Our target is prefoldin subunit beta, from Euryarchaeota.

Target sequence: MPENIQQELMQFQQLQSQYQIIVSQLQSLKLEINETEAALAELSKTENPVVYKSIGSILVKSEKADMLDDLNKKKESISIRITTIEKQEDRVKKKLEEMQKNLQKALGGQPASS

Starting binder, a nanobody numbered sequentially along its chain: QVQLVESGGGLVQAGGSLRLSCAASRRIFIVDAMAWFRQAPGKEREFVAKIEWKDGSTTYGDSVKGRFTISRDNAEYLVYLQMDSLKPEDTAVYYCAAGFGADDPESEDEYLYWGQGTQVTVSS

This is the structural model for those sequences.
């Protein structure tokens, strides 16, 4: 196998591993924003100006208004990060598709191996 | 976890020089580009410089062109920022970034990996 083809295959496999991590990170952030949105929805149902924040195993008295502000800021931060990672995920996906196409041409199709 | 770690920041007099370094963790295997951004107090984060990994081509923000030089160590995903003729306006936290870039180096969404920053303070 030509040296430049071996190097390209190694880079493809490395980028595939990176892609899996990117997808996992994106999935984790989407879960976190869903949890933040659910918390905002529940907090909006109460009219009590005092609420309780869980910090480890302890509940801490908090103002509803401060909690709403904190959760909205968290939601915005996570949303921006999701947008960034989605763009990068798409670029890595397209790069992997291009590398795969080039490797298939160079190898004359994919031989079966056991 | 992927980490970029900046170093070389500090206090310097106007007209002086500093060299920043950025090292990637072993978890970053492939990126297209590495870059420097900075954020001055009360301002938005600003693009400083980018280097393309494959061909070594560079891009600079207008405010630093001619004074700053980005370079790399080919063997180690290491990036340097040589900062000469420093001005008080260059005072900022400097961030290293890396990603799968395209034609818009100034956009933060071209960069997936970010360091925590190093402080540069230029006294008058």
């Amino acid at each position: 196998m030509p040296e430049n083809i071996q190097q390209e295959l190694m880079q493809f496999q490395q980028l595939q591993s990176q892609y899996q991590i990117i997808v996992s990170q994106l999935q984790s952030l989407k879960l976190e924003i869903n949890e933040t949105e659910a918390a905002l929805a529940e907090l909006s149902k109460t009219e009590n100006p005092v609420v309780y924040k869980s910090i480890g195993s302890i509940l801490v008295k908090s103002e509803k208004a401060d909690m709403l502000d904190d959760l909205n800021k968290k939601k915005e931060s996570i949303s921006i990060r999701i947008t960034t990672i989605e763009k990068q995920e798409d670029r890595v996906k397209k790069k992997l598709e291009e590398m795969q196409k080039n490797l298939q041409k160079a190898l004359g199709g994919q031989p079966a191996s056991s | 976890q992927v980490q970029l770690v900046e170093s070389g920041g500090g206090l310097v007099q106007a007209g002086g020089s500093l060299r920043l370094s950025c090292a990637a963790s072993r978890r970053i295997f492939i990126v297209d580009a590495m870059a420097w951004f900075r954020q001055a107090p009360g301002k938005e984060r600003e693009f400083v410089a980018k280097i393309e990994w494959k061909d070594g081509s560079t891009t600079y923000g207008d405010s630093v062109k001619g004074r700053f030089t980005i370079s790399r160590d080919n063997a180690e995903y290491l990036v340097y920022l040589q900062m000469d003729s420093l001005k008080p306006e260059d005072t900022a936290v400097y961030y290293c970034a890396a990603g799968f870039g395209a034609d818009d180096p100034e956009s933060e969404d071209e960069y997936l990996y970010w360091g925590q920053g190093t402080q540069v303070t230029v006294s008058s």

Everything that follows, structures and binding outcomes alike, comes from computation, and nothing has been measured in a laboratory.

The first candidate makes three changes to the nanobody: R26T in CDR1, and G99A and P105A in CDR3. In the starting design, Arg26 and Pro105 have no steady contact with the target, and Gly99 only grazes target Gln88. Together, the three changes are predicted to make binding stronger, so this candidate becomes the working design. Thr26 now lightly touches target Gln14, while Ala99 and Ala105 do no more than their predecessors. The clearer gains are in neighbors: the backbones of Ile28 and Gly101 hydrogen-bond to target Gln14 and Gln88, and Phe100 packs on target Ile22. The contacts don't tell us which change is responsible.

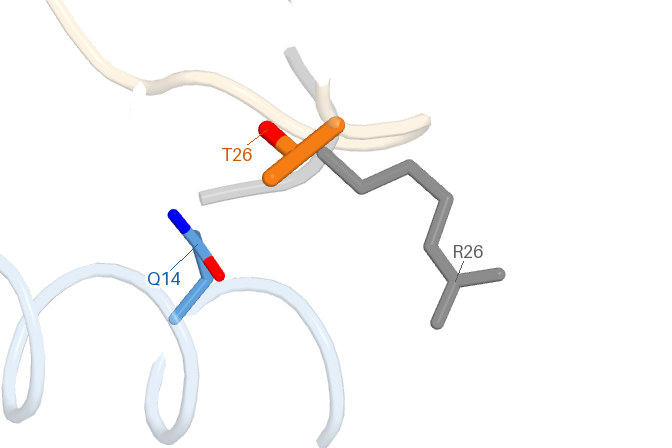
Close-up of R26T, with the old binder laid onto the new pose: the old side chain is gray, the new one orange, and target Gln14 blue. Dashes in these pictures mark polar contacts in a single prediction; a bond that most other predictions lack is treated as absent in the text.

Next come I28L and I30L in CDR1, with L112G in CDR3. Ile28 packs on target Met10, Gln11 and Gln14, and its backbone bonds to Gln14. Ile30 packs on target Gln11, Leu15 and Lys95, with a backbone bond to Gln18. Leu112 packs on target Ile22 and Gln88. This trio likely disfavors complex formation, and the predicted drop is large, so the working design stays. The model gives no reliable pose, so there are no new contacts to read. One plausible factor is that glycine has no side chain to replace leucine's greasy one, but the three changes aren't separated.

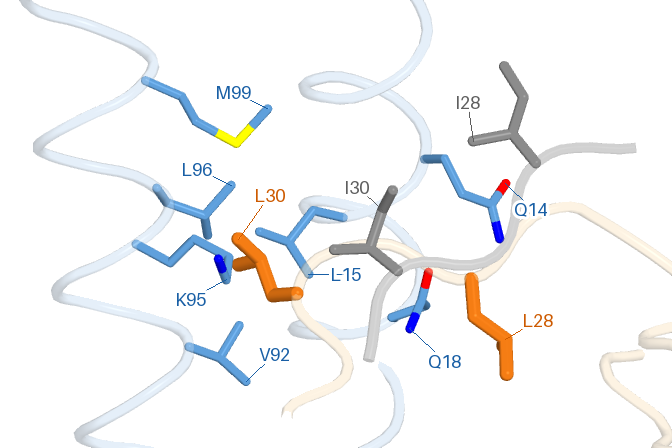
Close-up of I30L and I28L, with the variant laid onto the working design's pose, and target residues Gln14, Leu15, Gln18, Val92, Lys95, Leu96 and Met99.

Now a single change in CDR3, F100W. Phe100 packs on target Leu15, Ile22, Arg91 and Val92, and its backbone bonds to Gln88 and Arg91. Versus the working design, F100W is predicted to bind worse, and it is set aside. Trp100 adds packing on target Gln88 and Lys95, but loses Ile22 and the backbone bond to Arg91. Elsewhere, binder Ile30 lets go of Lys95, and Tyr113 loses its hydrogen bond to target Gln18. Perhaps the larger ring system disturbs its neighbors more than its extra contacts repay.

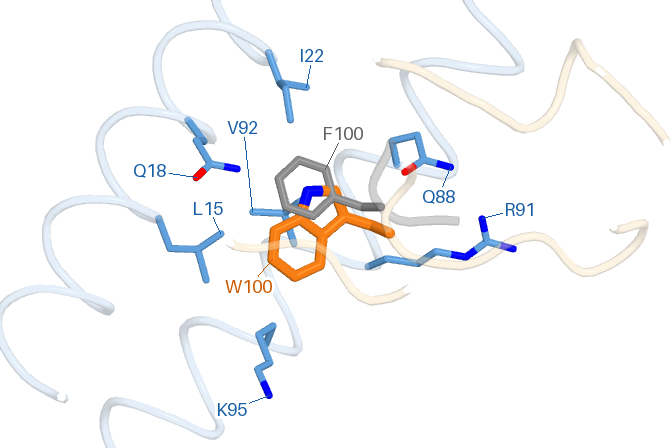
Close-up of F100W with target residues Leu15, Ile22, Gln18, Gln88, Arg91, Val92 and Lys95.

The following candidate pairs T26S in CDR1 with L112M in CDR3. Thr26 just grazes target Gln14, and Leu112 packs on target Ile22 and Gln88. The pair leaves the binder's predicted hold on the target looser than in the working design, which therefore remains. Met112 keeps both of leucine's contacts and adds target Ile85, and Phe100 picks up Gln18. Ser26 loses its faint touch, and the backbone of Ile28 loses its bond to target Gln14. That lost bond may matter, since the packing at 112 offers no explanation for the decline.

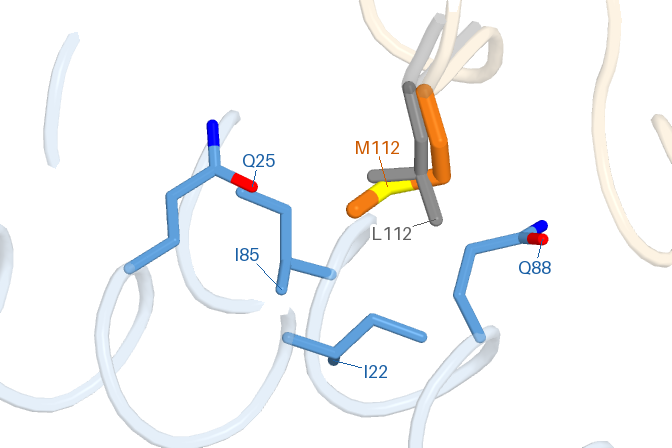
Close-up of L112M with target residues Ile22, Gln25, Ile85 and Gln88.

Here we have F29Y in CDR1, with L112E and Y113F in CDR3. Phe29 packs on target Gln18, Tyr113 hydrogen-bonds to that same glutamine, and Leu112 sits against target Ile22 and Gln88. In the predictions, this triple variant behaves as a badly compromised binder, and it isn't carried forward. Again, no trustworthy pose emerges. A likely contributor is the charged glutamate, a poor replacement for leucine beside a greasy isoleucine, although the other two changes could share the blame.

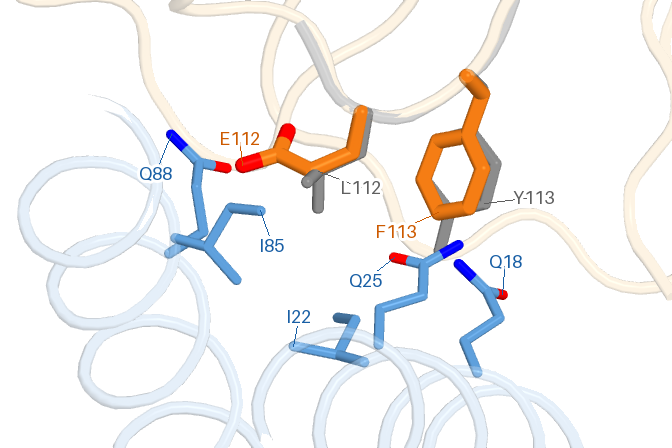
Close-up of L112E and Y113F, with the variant laid onto the working design's pose, and target residues Gln18, Ile22, Gln25, Ile85 and Gln88.

Then I28A in CDR1 and E110M in CDR3. Ile28 has the contacts we met earlier, with target Met10, Gln11 and Gln14, while Glu110 packs on target Thr84. Here is the predicted call for I28A with E110M: binding is down, and the working design holds its place. Ala28 still reaches Gln11 and Gln14, but loses Met10 and the backbone bond to Gln14. Met110 keeps Thr84 and gains a backbone bond to Gln88. Nearby, Ile30 trades target Leu15 for Met99. Alanine is smaller than isoleucine and covers less of the target, which may be part of the cost.

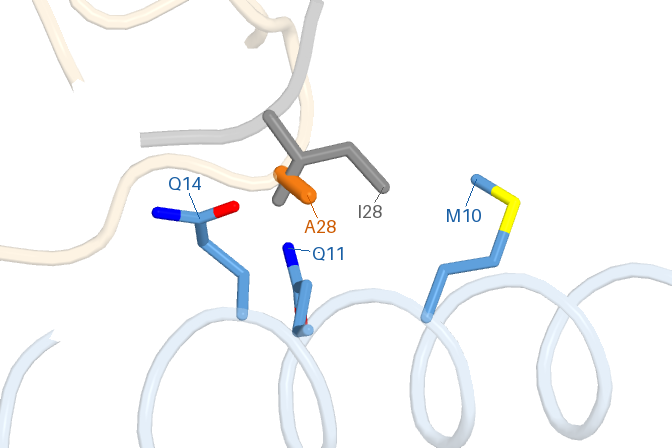
Close-up of I28A with target residues Met10, Gln11 and Gln14.

The next candidate combines F29L in CDR1 with F100Y and Y113F in CDR3. Phe29 packs on target Gln18, Phe100 packs on Leu15, Ile22, Arg91 and Val92, and Tyr113 hydrogen-bonds to Gln18. These three changes are predicted to make binding weaker, so they are dropped. Tyr100 gains a hydrogen bond to Gln18 and packing on Gln88, but gives up its contacts with Arg91. Leu29 only grazes Gln18, and Phe113 has no steady contact at all. Phenylalanine lacks tyrosine's hydroxyl, which fits the lost bond at 113, but we can't apportion the overall loss.

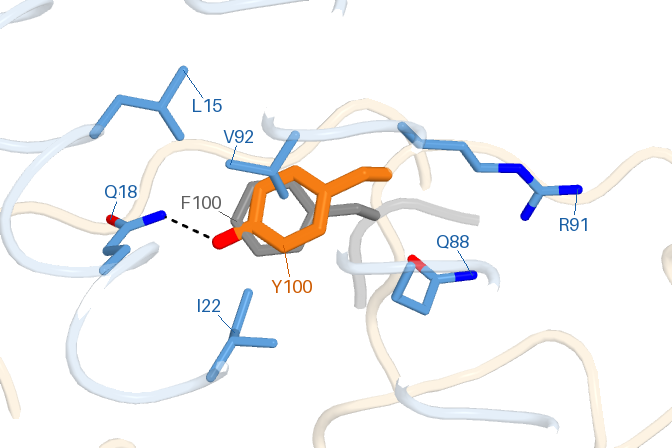
Close-up of F100Y with target residues Leu15, Gln18, Ile22, Gln88, Arg91 and Val92.

Position 113 now gets a test of its own, Y113M. In the working design, Tyr113 is the CDR3 residue that hydrogen-bonds to target Gln18. Y113M likely disfavors complex formation, with a large predicted loss, and the working design stands. The model doesn't settle on a dependable pose. Methionine has neither the aromatic ring nor the hydroxyl of tyrosine, so it can't replace that hydrogen bond. Because this is the only change, the predicted loss belongs to it.

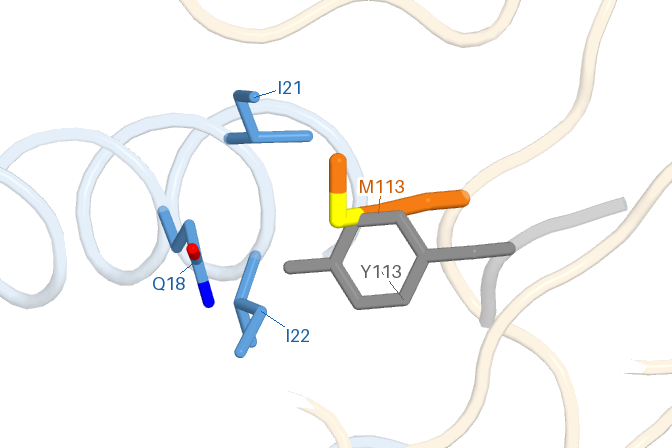
Close-up of Y113M with target residues Gln18, Ile21 and Ile22.

Now I28G in CDR1 with L112D in CDR3. These replace two greasy side chains: Ile28, against target Met10, Gln11 and Gln14, and Leu112, against target Ile22 and Gln88. Versus the working design, the pair is predicted to bind far worse, and neither change is kept. There is no reliable pose to inspect. Both changes remove greasy surface, and aspartate adds a charge as well, so a loss is unsurprising, but how the two share it stays open.

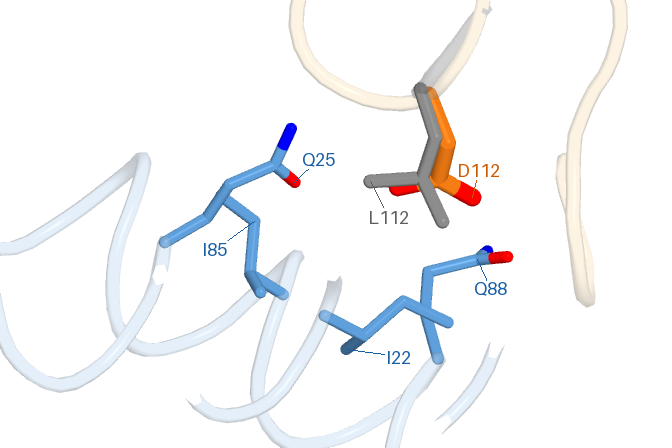
Close-up of L112D, with the variant laid onto the working design's pose, and target residues Ile22, Gln25, Ile85 and Gln88.

Another single change follows, D109N in CDR3. Asp109 does little in the working design beyond grazing target Thr84. D109N leaves the binder's predicted hold on the target tighter, and it becomes the new working design. Asn109 packs on target Ile80, and its backbone bonds to Thr84. There are costs: Ile28 loses its packing on Gln11, and Phe100 loses Ile22. Asparagine is close to aspartate in size but carries no charge, which may make it easier to settle beside Ile80.

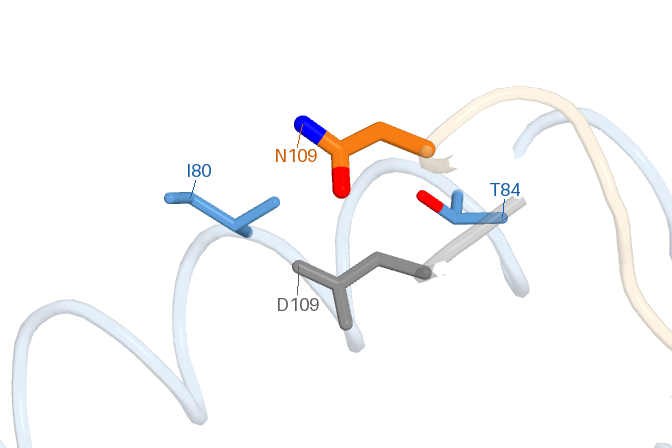
Close-up of D109N with target residues Ile80 and Thr84.

Back in CDR1, we try R27L with F29Y. Arg27 has no steady contact with the target, while Phe29 packs on Gln18. This variant behaves, in prediction, as a compromised binder, so the working design is unchanged. Leu27 grazes target Gln14, and Tyr29 packs on Gln11 rather than Gln18. Thr26 gains a hydrogen bond to Gln14, and Phe100 regains Ile22. Against that, Ile28 loses Met10 and both its packing on and its backbone bond to Gln14. The disturbance around Ile28 is a reasonable suspect, though either change could cause it.

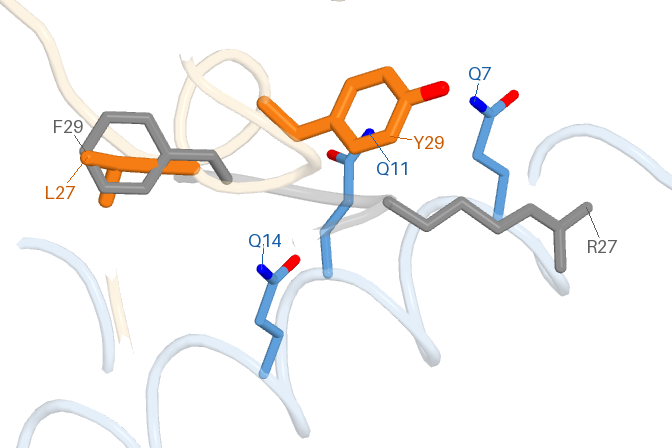
Close-up of F29Y and R27L, with the old binder laid onto the new pose, and target residues Gln7, Gln11 and Gln14.

Next are T26R in CDR1, which restores the starting arginine, and G101W in CDR3. Thr26 grazes target Gln14, and Gly101 uses its backbone to bond to Gln88 and Arg91. Here is the predicted call for T26R with G101W: binding is sharply down, and both are discarded. No confident arrangement comes out of the model. Tryptophan puts a very large side chain where glycine has none, and that may not fit, though T26R isn't tested separately.

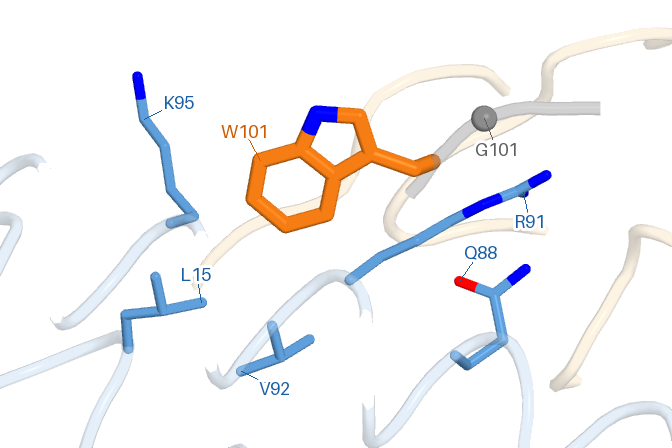
Close-up of G101W with target residues Leu15, Gln88, Arg91, Val92 and Lys95.

This candidate pairs I30L in CDR1 with N109Y in CDR3. Ile30 packs on target Gln11, Leu15 and Lys95 and has a backbone bond to Gln18; Asn109 packs on Ile80 and has a backbone bond to Thr84. The pair is predicted to make binding weaker, so the working design stays. Leu30 keeps Gln11 and Leu15 but loses Lys95 and the bond to Gln18. Tyr109 keeps both of asparagine's contacts, while Phe100 loses its packing on Arg91. Tyrosine is much bulkier than asparagine, which could be a strain, but the contacts alone don't settle it.

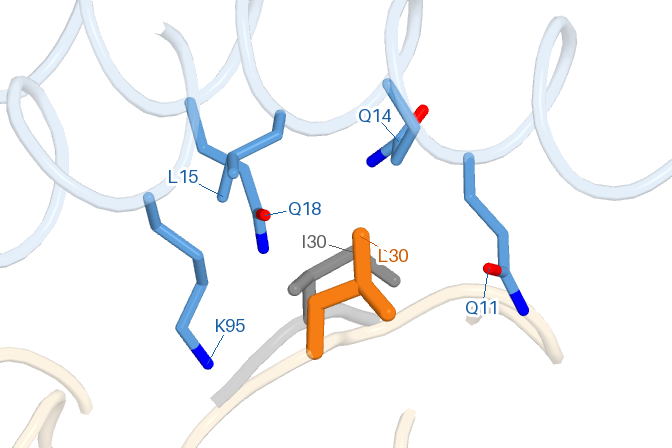
Close-up of I30L with target residues Gln11, Gln14, Leu15, Gln18 and Lys95.

Now L112A, by itself. In the current working design, Leu112 packs on target Ile22, Ile85 and Gln88, and its backbone bonds to Arg81. L112A likely disfavors complex formation, and strongly so in the predictions; it goes no further. Ala112 retains only the packing on Gln88. Across in CDR1, Ile28 also loses Met10 and its contacts with Gln14. The simplest inference is size: alanine is too short to fill leucine's place against the two isoleucines.

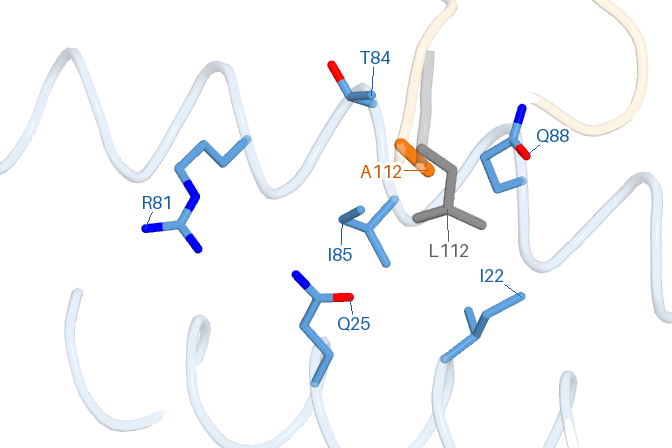
Close-up of L112A with target residues Ile22, Gln25, Arg81, Thr84, Ile85 and Gln88.

I30L returns, this time with A33I, also in CDR1. Ile30 has the contacts just described, and Ala33 has no steady contact with the target. Versus the working design, this pair is predicted to bind better, and it takes over as the working design. Leu30 again keeps Gln11 and Leu15 while losing Lys95 and the bond to Gln18. Ile28's backbone now bonds to Gln18 instead of Gln14, Ile33 still touches nothing steadily, and Phe100 and Gly101 lose contacts with Arg91. The contacts don't explain the gain. With I30L common to both pairs, the difference between them lies in N109Y, A33I or how each combines with Leu30.

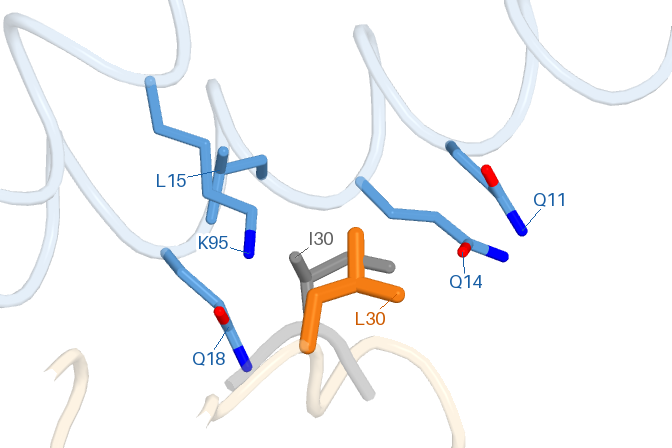
Close-up of I30L with target residues Gln11, Gln14, Leu15, Gln18 and Lys95.

Three CDR3 changes come next: A99V, G101P and Y111V. Ala99 grazes target Gln88, while Gly101 and Tyr111 use their backbones to bond to Gln88 and Arg81. The trio leaves the predicted hold much looser, and the working design is kept. The pose can't be trusted, so new contacts are unknown. Proline's ring restricts the backbone, which may be costly at a position that works through its backbone, but the other two changes cloud the case.

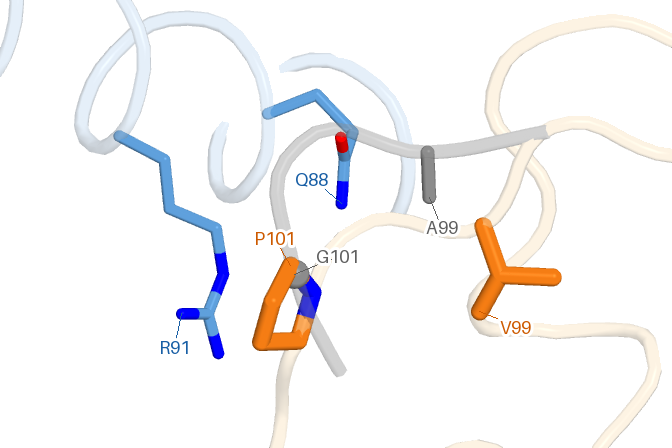
Close-up of G101P and A99V, with the variant laid onto the working design's pose, and target residues Gln88 and Arg91.

We stay in CDR3 for F100M, E110Y and Y111G. Phe100 packs on target Leu15 and Val92 with a backbone bond to Gln88. Glu110 forms a salt bridge with Lys87 and a backbone bond to Gln88, and Tyr111 has its backbone bond to Arg81. The variant behaves in prediction as a severely compromised binder, and none of it is adopted. Once more, the pose is unreliable. Tyrosine can't supply glutamate's negative charge to Lys87, a plausible part of the loss, but not one we can isolate.

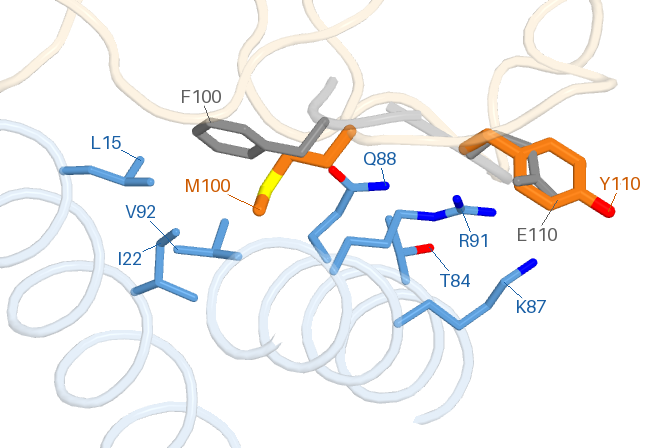
Close-up of F100M and E110Y, with the variant laid onto the working design's pose, and target residues Leu15, Ile22, Thr84, Lys87, Gln88, Arg91 and Val92.

The last candidate carries R27K in CDR1, with L112A and Y113R in CDR3. Arg27 grazes target Gln14, Leu112 packs on Ile22, Ile85 and Gln88, and Tyr113 lightly touches Gln18 and Ile22. The predicted call for this trio: binding is sharply down, and the working design survives. No dependable pose appears. L112A was predicted to be very costly alone, so the shortened side chain is probably part of the problem here too.

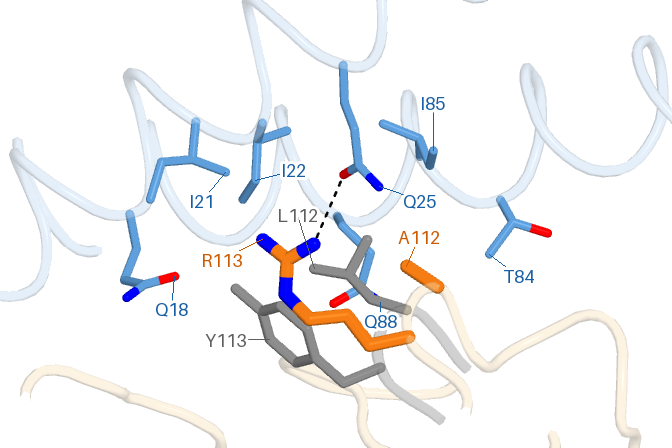
Close-up of L112A and Y113R with target residues Gln18, Ile21, Ile22, Gln25, Thr84, Ile85 and Gln88.

So the best design overall is the one with I30L and A33I, added to R26T, G99A, P105A and D109N. It is predicted to bind far better than the starting nanobody.

Final design: QVQLVESGGGLVQAGGSLRLSCAASTRIFLVDIMAWFRQAPGKEREFVAKIEWKDGSTTYGDSVKGRFTISRDNAEYLVYLQMDSLKPEDTAVYYCAAAFGADDAESENEYLYWGQGTQVTVSS

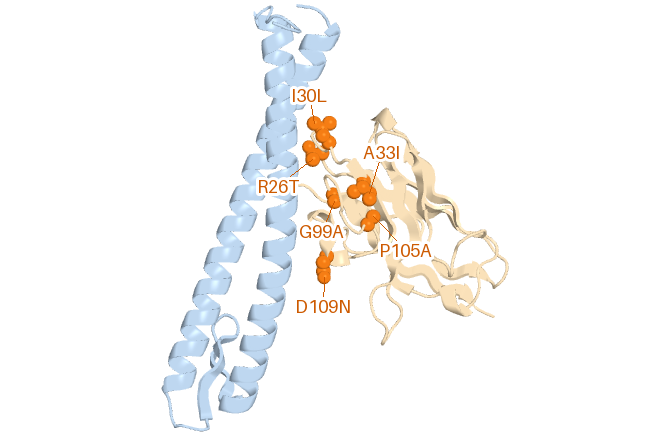
The whole final complex, with the target in pale blue, the binder in pale orange, and the side chains that differ from the start as orange spheres.

What does this target want from a binder? The predictions favor a greasy CDR3 anchor above all. At 112, leucine sits against target Ile22 and Ile85, and every replacement tried there comes with a loss; alanine alone is enough for a large one. Avoid shortening that side chain, and be wary of putting a charge on it. At 113, keep tyrosine: methionine alone is predicted to be very costly, and phenylalanine and arginine appear only in losing combinations. At 100, phenylalanine is favored against target Leu15 and Val92; tryptophan alone does worse, while tyrosine and methionine were tested only in company.

At 109, a small, neutral asparagine is favored over aspartate, and tyrosine is doubtful. Glycine at 101 looks worth keeping for its backbone bond to target Gln88, though tryptophan and proline there were never tested alone. The target also offers positive charge: binder Asp32 pairs with Lys95, Asp103 with Lys87 and Arg91, and Glu110 with Lys87. Keeping those acids is sensible, although only Glu110 was varied, and never alone.

In CDR1, a greasy residue at 30 meets target Gln11 and Leu15, and leucine is favored there when isoleucine sits at 33. Isoleucine at 28 is the safer choice, since leucine, alanine and glycine all came with losses, each time beside another change. Phenylalanine at 29 has a similar, equally tentative case.